# Substitutions in a nanobody directed at a bacterial cyclic nucleotide-binding domain

The starting design was a nanobody of 117 residues with no settled position on its target, a bacterial cyclic nucleotide-binding domain-containing protein. All structures and outcomes described here were predicted computationally, and none was tested by experiment.

Target sequence: MLWETLGRWKRSSPELDRIQFLKTVPFFDRLSNRQLKTVSDIMFERNYDTDESIFEEGQPGAALFLILDGKIAIEIFRETSTRLAVLERGAFFGEMALLDDTPRSANARALEPTRTLALYRNDLNGLMDRHARTACQIYRSLASMIGDRLRSTNELVQMKISADTARLE

Starting nanobody: QLQLVESGGGLVQAGGSMRLSCAASGSIIDVLLGWHRQAPGKQRELVAAIKNDKTLYDDSVKGRFTISRDNTKNTVYLQMNSLKVEDTAVYYCARILLGPDTAYDYWGQGTQVTVSS

Backbone model:
Amino acid sequence: MLWETLGRWKRSSPELDRIQFLKTVPFFDRLSNRQLKTVSDIMFERNYDTDESIFEEGQPGAALFLILDGKIAIEIFRETSTRLAVLERGAFFGEMALLDDTPRSANARALEPTRTLALYRNDLNGLMDRHARTACQIYRSLASMIGDRLRSTNELVQMKISADTARLE
Amino acid sequence: QLQLVESGGGLVQAGGSMRLSCAASGSIIDVLLGWHRQAPGKQRELVAAIKNDKTLYDDSVKGRFTISRDNTKNTVYLQMNSLKVEDTAVYYCARILLGPDTAYDYWGQGTQVTVSS
Repeated sequence: MLWETLGRWKRSSPELDRIQFLKTVPFFDRLSNRQLKTVSDIMFERNYDTDESIFEEGQPGAALFLILDGKIAIEIFRETSTRLAVLERGAFFGEMALLDDTPRSANARALEPTRTLALYRNDLNGLMDRHARTACQIYRSLASMIGDRLRSTNELVQMKISADTARLE
Repeated sequence: QLQLVESGGGLVQAGGSMRLSCAASGSIIDVLLGWHRQAPGKQRELVAAIKNDKTLYDDSVKGRFTISRDNTKNTVYLQMNSLKVEDTAVYYCARILLGPDTAYDYWGQGTQVTVSS
């Protein structure tokens, strides 16, 4: 609680540098400069040490994270640890927290000192009340990202099914 | 840390061949990579995928396209043979990230392939 309040206070200082970085992130392509400033004002810096957990599979999610610097491993544990991705500057993760209260589907762990910007579900919901068009563009970007991922997954499943049906082995 | 840059596109006559390259900034071992394409006015579609020794292909390119890798050069290739006009598209190389909360990766500029009749 206290560090979240402190983070909100600090986020107002380097506004121009943050805005310039956010412009490079395709997730924000649909936003005007004014809209981007509005979103930037509700994002908070969260920093992690090497090997620190950002979140764990099964925990309630509250925020999506954007990497400013550092590296994050996305991992799942079934029988063994499986590394799904290594993410770096400009990548987003944890996006499902913006949609609902479902538990985290993977672990996120810092591989080195890592700085992030967090966008909290409750703050995005609050944005809907005052800046509905801006919030709509964020949800549209999120839907596009999820749609792309779903399409790629479906294509892989079909390719796998076709390969298995041919039964060359 | 994995940046991917596509190259090798251009103009080719139908029936011709072309090889696309996807240069990675780091190791591609255990990385699921795909070649995607987007024709004008159409949705981007996955045409081939590779992880280590395993490869998968869309039926429309099976037998004509071959995806391969060179781990020492951190490069993935798409060899395209018997090219057709309908293969005309911008081709993108990207990591394929599965499941929710795993990541959002970005599409690069791609490399244009134009097949003339």

Residues are numbered sequentially along each chain, not by an antibody scheme. Each design was made from, and compared with, the best sequence at that point, called the template. All substitutions were in the binder.

## L56V and D101R

Owing to L56V in CDR2 and D101R in CDR3, the complex was predicted to weaken. One shortened a hydrophobic side chain and the other reversed a charge. Neither sequence could be placed reliably on the target, so contacts could not explain the loss, and the starting design remained the template.

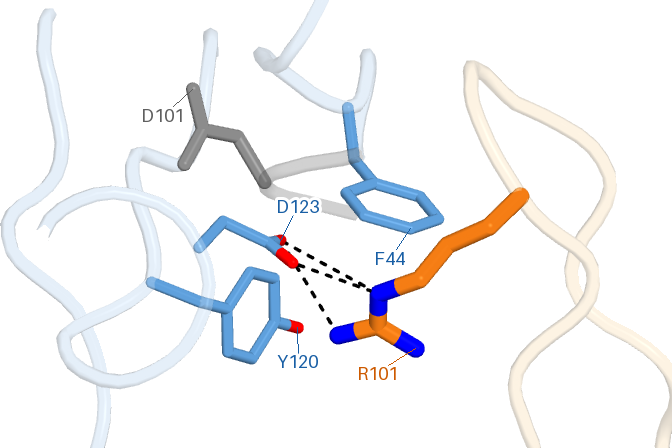
D101R near target F44, Y120 and D123, with the old binder laid onto the new pose (old side chain gray, new orange, target residues blue). Each close-up shows one of several predicted models, with close polar atoms joined by dashes; only those that persist from model to model count as bonds in the text.

## L97D

After L97D in CDR3, the binder was expected to bind more loosely. Aspartate is costlier to remove from water than leucine, but with the binding position still uncertain, this explanation remained speculative. The substitution was dropped.

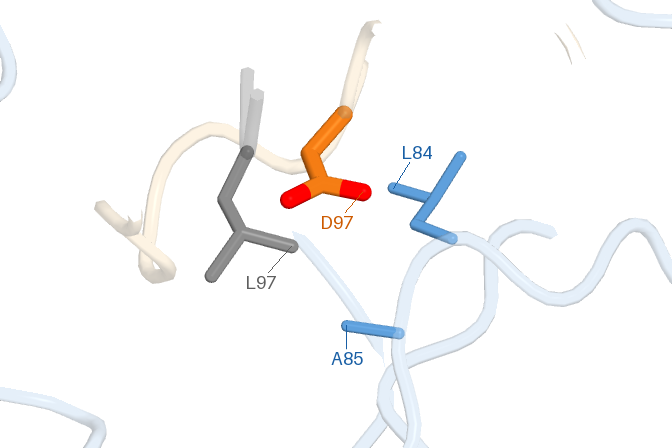
L97D with target L84 and A85.

## L97D and Y104R

With L97D and Y104R, the modelled association seemed to deteriorate. Charges replaced an aliphatic and an aromatic side chain in CDR3, and no dependable interface emerged to show why this hurt. The template was unchanged.

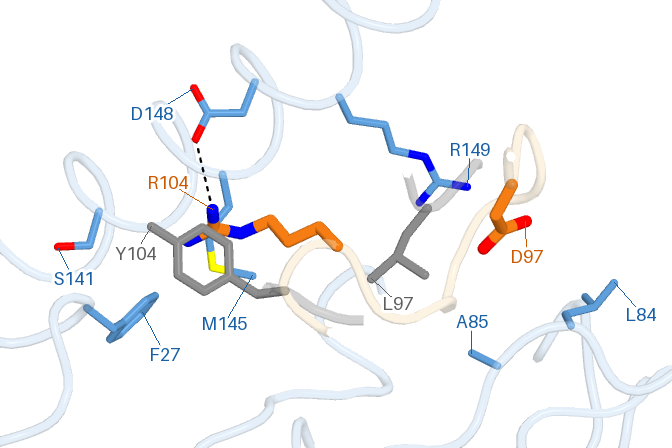
Y104R and L97D with target residues including F27, L84, M145, D148 and R149.

## I96F and T102S

The design carrying I96F and T102S showed a loss in predicted affinity and was set aside. CDR3 gained a ring at one position and lost a methyl group at another, but its placement was too uncertain to interpret either change.

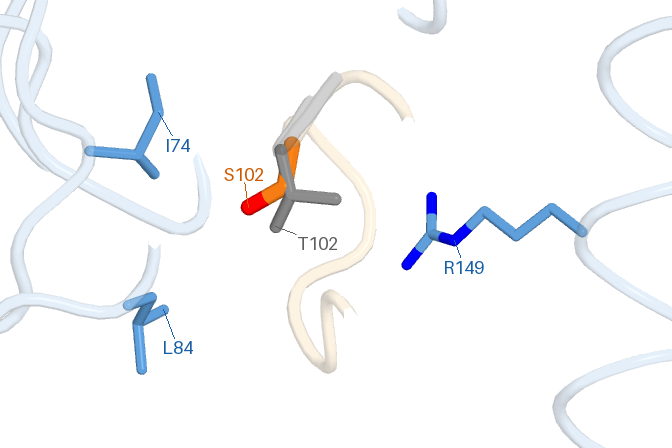
T102S with target I74, L84 and R149.

## L97F and G99K

In the model, L97F and G99K appeared to leave the binder no better or worse at binding. Adding bulk and a positive charge to CDR3 did not settle it on the target, and neither substitution was kept.

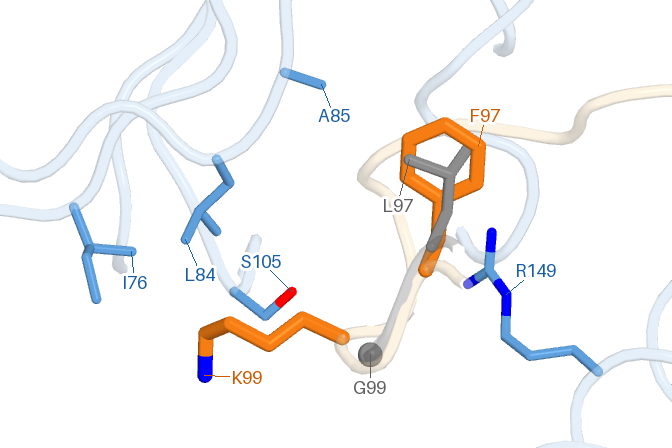
G99K and L97F with target I76, L84, A85, S105 and R149.

## Y57V and I96T

Owing to Y57V in CDR2 and I96T in CDR3, the computed complex weakened. Both reduced side-chain size and nonpolar surface, although there were no trustworthy contacts to connect this with the result. The starting design was retained.

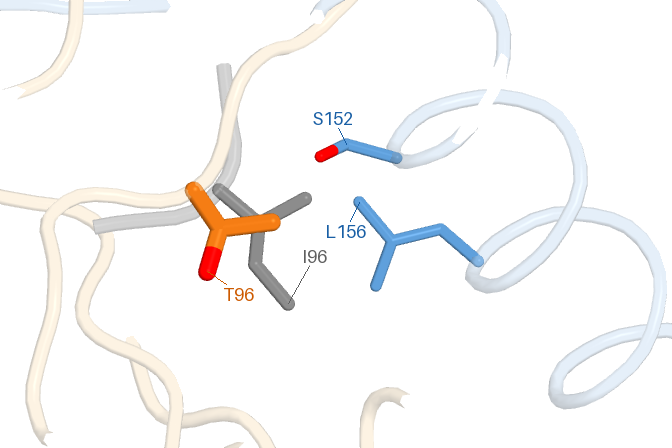
I96T with target S152 and L156.

## Y104F

After Y104F in CDR3, the binder was predicted to bind more tightly, and it took up a well-defined position. Its F104 packed against target F92, E95, L142, M145, I146 and R149, and formed a backbone-to-backbone hydrogen bond with F92.

Only a hydroxyl group had been removed. The largely hydrophobic surroundings probably suited a plain phenyl ring, since burying a hydroxyl without a good hydrogen-bond partner is costly. This design became the template.

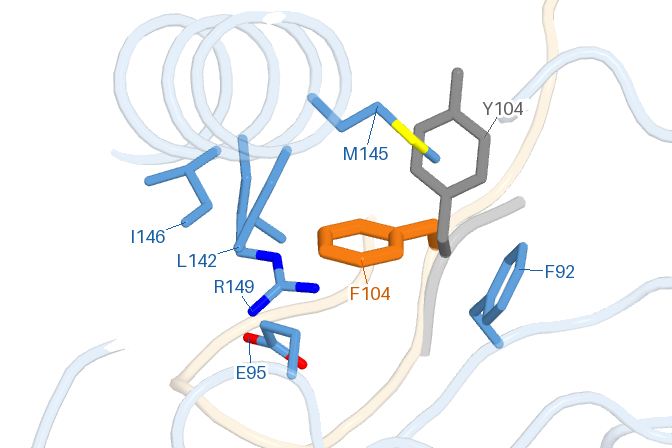
Y104F with target F92, E95, L142, M145, I146 and R149.

## R95H, D101T and F104L

With R95H, D101T and F104L, all in CDR3, the predicted association deteriorated sharply and the defined placement was lost. In the template, binder R95 had hydrogen-bonded to the backbone of target V86. Binder D101, despite lying near the like charge of target E95, had formed a salt bridge with target R104 and hydrogen bonds to the backbone of target E95, M96 and S105.

Histidine has less reach than arginine, threonine cannot form the salt bridge, and leucine offers less packing surface than phenylalanine. Any of these could have contributed, and all were discarded.

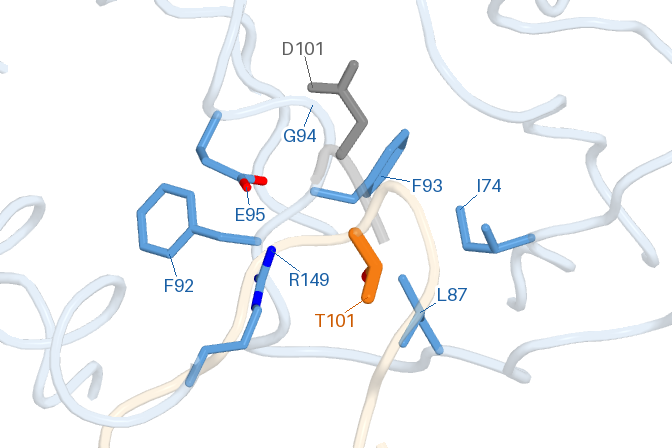
D101T laid onto the earlier design's pose, with target residues including F92, G94, E95 and R149.

## A103V and F104Y

The design with A103V and F104Y suffered a large loss in predicted affinity and could no longer be positioned reliably. Binder A103 had rested against target L87, with its backbone hydrogen-bonded to target R149. Restoring tyrosine undid the earlier beneficial substitution, while branched valine may also have crowded the loop. The template stood.

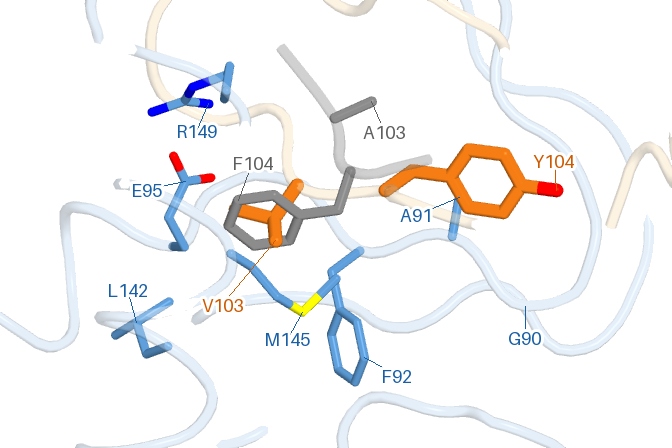
F104Y and A103V with target residues including F92, L142, M145 and R149.

## L56S, P100A and D101S

In the model, L56S, P100A and D101S left the binder far worse at binding, without a dependable orientation. Binder L56 had packed against L156, M159 and K160 on a target helix, while binder P100 had touched target M96 and made a backbone hydrogen bond to target S105. The design gave up hydrophobic surface, proline's rigidity and the charge that paired with target R104, so the loss could not be assigned to one change. It was not carried forward.

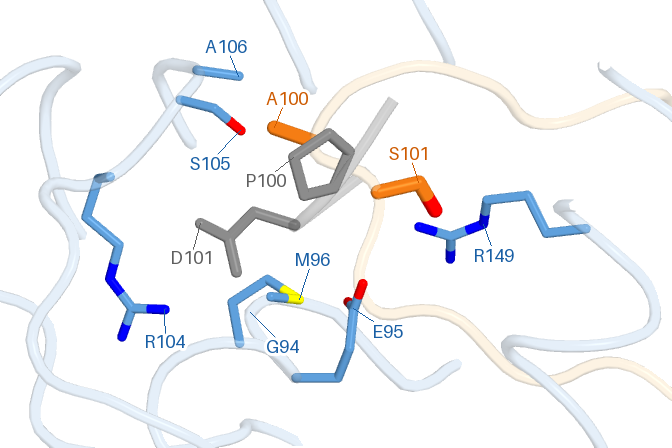
D101S and P100A laid onto the earlier design's pose, with target residues including E95, M96, R104 and S105.

## L33M and N52G

Following L33M in CDR1 and N52G in CDR2, the predicted complex stayed about as strong as before. Neither position made persistent contact with the target before or after substitution, which fitted the neutral result. The template was not replaced.

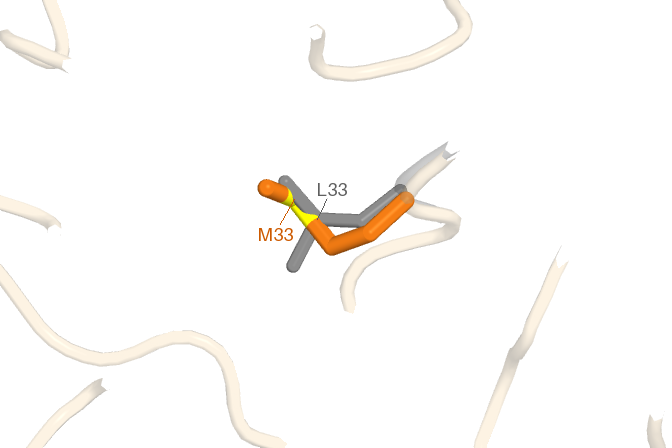
L33M, with no target residue close enough to be drawn.

## L97S and A103G

After L97S and A103G in CDR3, the binder was expected to bind more tightly. Binder L97 had only grazed target A85 and R149, and S97 likewise brushed target R149 and T153. Binder G103 kept the backbone hydrogen bond to R149 but lost alanine's packing against target L87.

Elsewhere, binder P100 gained contact with target S105, while binder R95 and D101 lost their hydrogen bonds to the backbone of target V86 and S105, respectively. These contacts did not readily explain the gain, although smaller residues may have eased strain in the loop. Both substitutions entered the template.

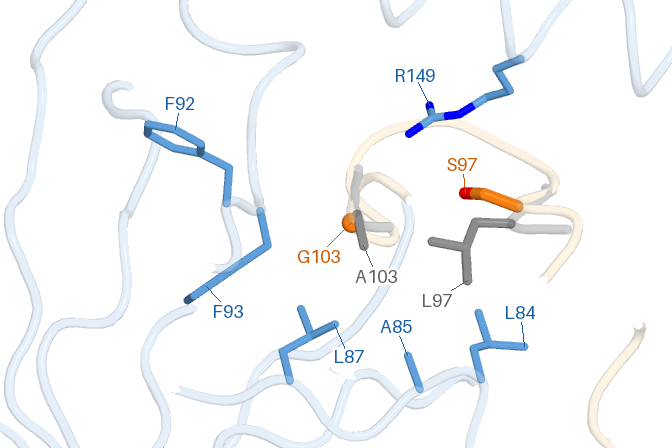
A103G and L97S with target residues including A85, L87, F92 and R149.

## L33M and G99Y

With L33M and G99Y, the modelled association seemed to improve. Binder G99 had offered only a backbone hydrogen bond to target R149, whereas Y99 packed against target I76, L84, S105 and A106 and hydrogen-bonded to the S105 backbone. Binder S97 now bonded to R149 through its own backbone, binder L98 reached target S152, and binder D101 gained a backbone bond with target G94. Against this, the salt bridge from binder R44 to target D148 disappeared, as did the packing of binder F104 against target E95 and I146.

The new aromatic packing was a plausible explanation, since binder M33 made no lasting contact, but G99Y was not tested alone. Both substitutions were carried forward.

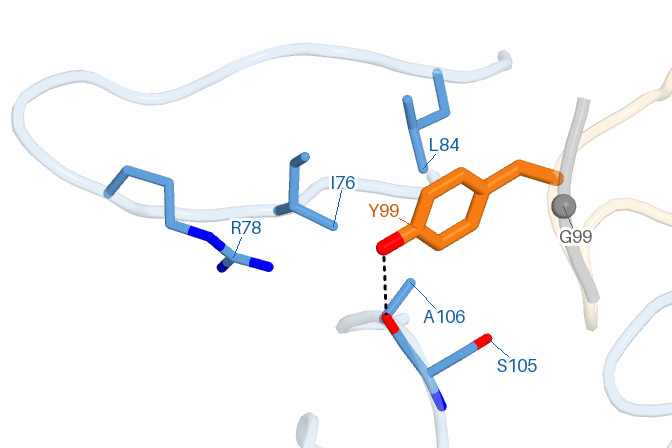
G99Y with target I76, R78, L84, S105 and A106.

## S97F

The S97F design showed a loss in predicted affinity. Phenylalanine packed against target L87, but the backbone hydrogen bond from this CDR3 position to target R149 was lost. The ring may have displaced the loop, costing more than the added contact returned. The template kept serine.

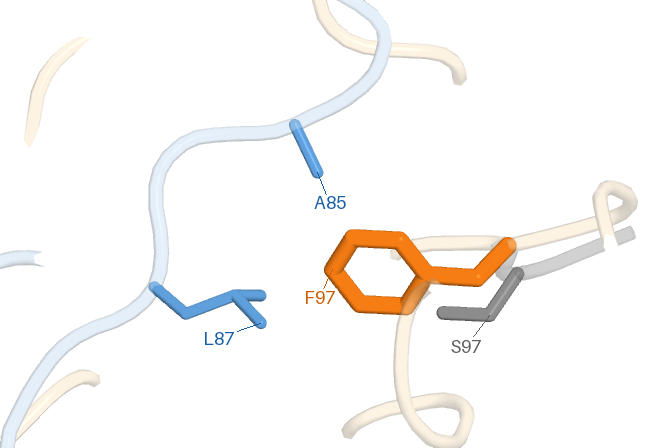
S97F with target A85 and L87.

## I29T, V31S and N52G

In the model, I29T and V31S in CDR1, together with N52G in CDR2, appeared to leave the binder better at binding. None of these positions touched the target consistently before or after, so their contacts did not explain the gain. More polar CDR1 side chains and a flexible glycine may have acted indirectly through loop conformation. All three were kept.

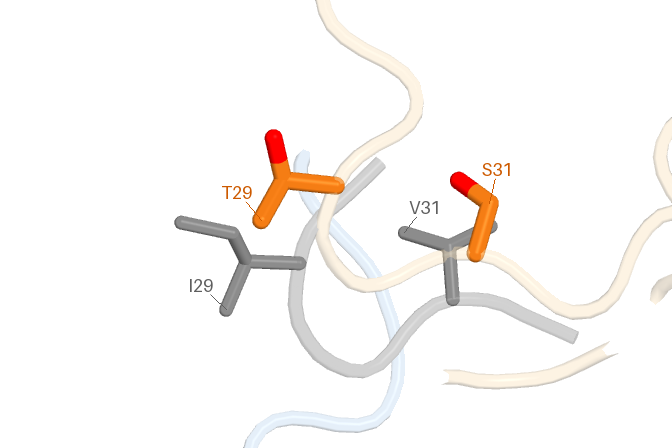
I29T and V31S, with no target residue close enough to be drawn.

## The final design and the target's preferences

The best design combined I29T, V31S, L33M, N52G, L97S, G99Y, A103G and Y104F. It had a confidently modelled interface and was predicted to bind far better than the starting nanobody.

Final nanobody: QLQLVESGGGLVQAGGSMRLSCAASGSITDSLMGWHRQAPGKQRELVAAIKGDKTLYDDSVKGRFTISRDNTKNTVYLQMNSLKVEDTAVYYCARISLYPDTGFDYWGQGTQVTVSS

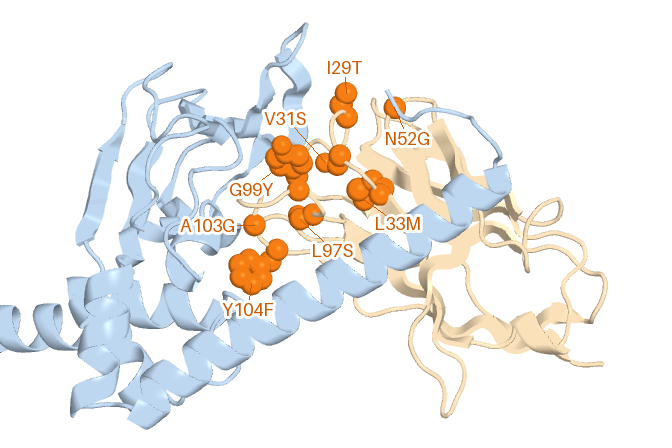
The whole final complex, with the target pale blue, the binder pale orange and side chains that differ from the start as orange spheres.

The predictions favored an interface carried mainly by CDR3. The clearest preference was for phenylalanine at binder position 104, which finally lay against target F27, F92 and M145. The favored loop also had tyrosine at 99 against target I76 and L84, with a hydrogen bond to target R78, proline at 100 against target M96, and aspartate at 101 paired with target R104. Small residues at 97 and 103 accompanied backbone hydrogen bonds to target R149. Outside CDR3, binder L46 and L56 supplied hydrophobic contact with the target helix around M159.

The predictions disfavored tyrosine at 104, and aspartate or phenylalanine as single substitutions at 97. On the less direct evidence of combined substitutions, they also favored small polar residues at 29 and 31, and argued against removing the negative charge at 101 or the hydrophobic bulk at 56.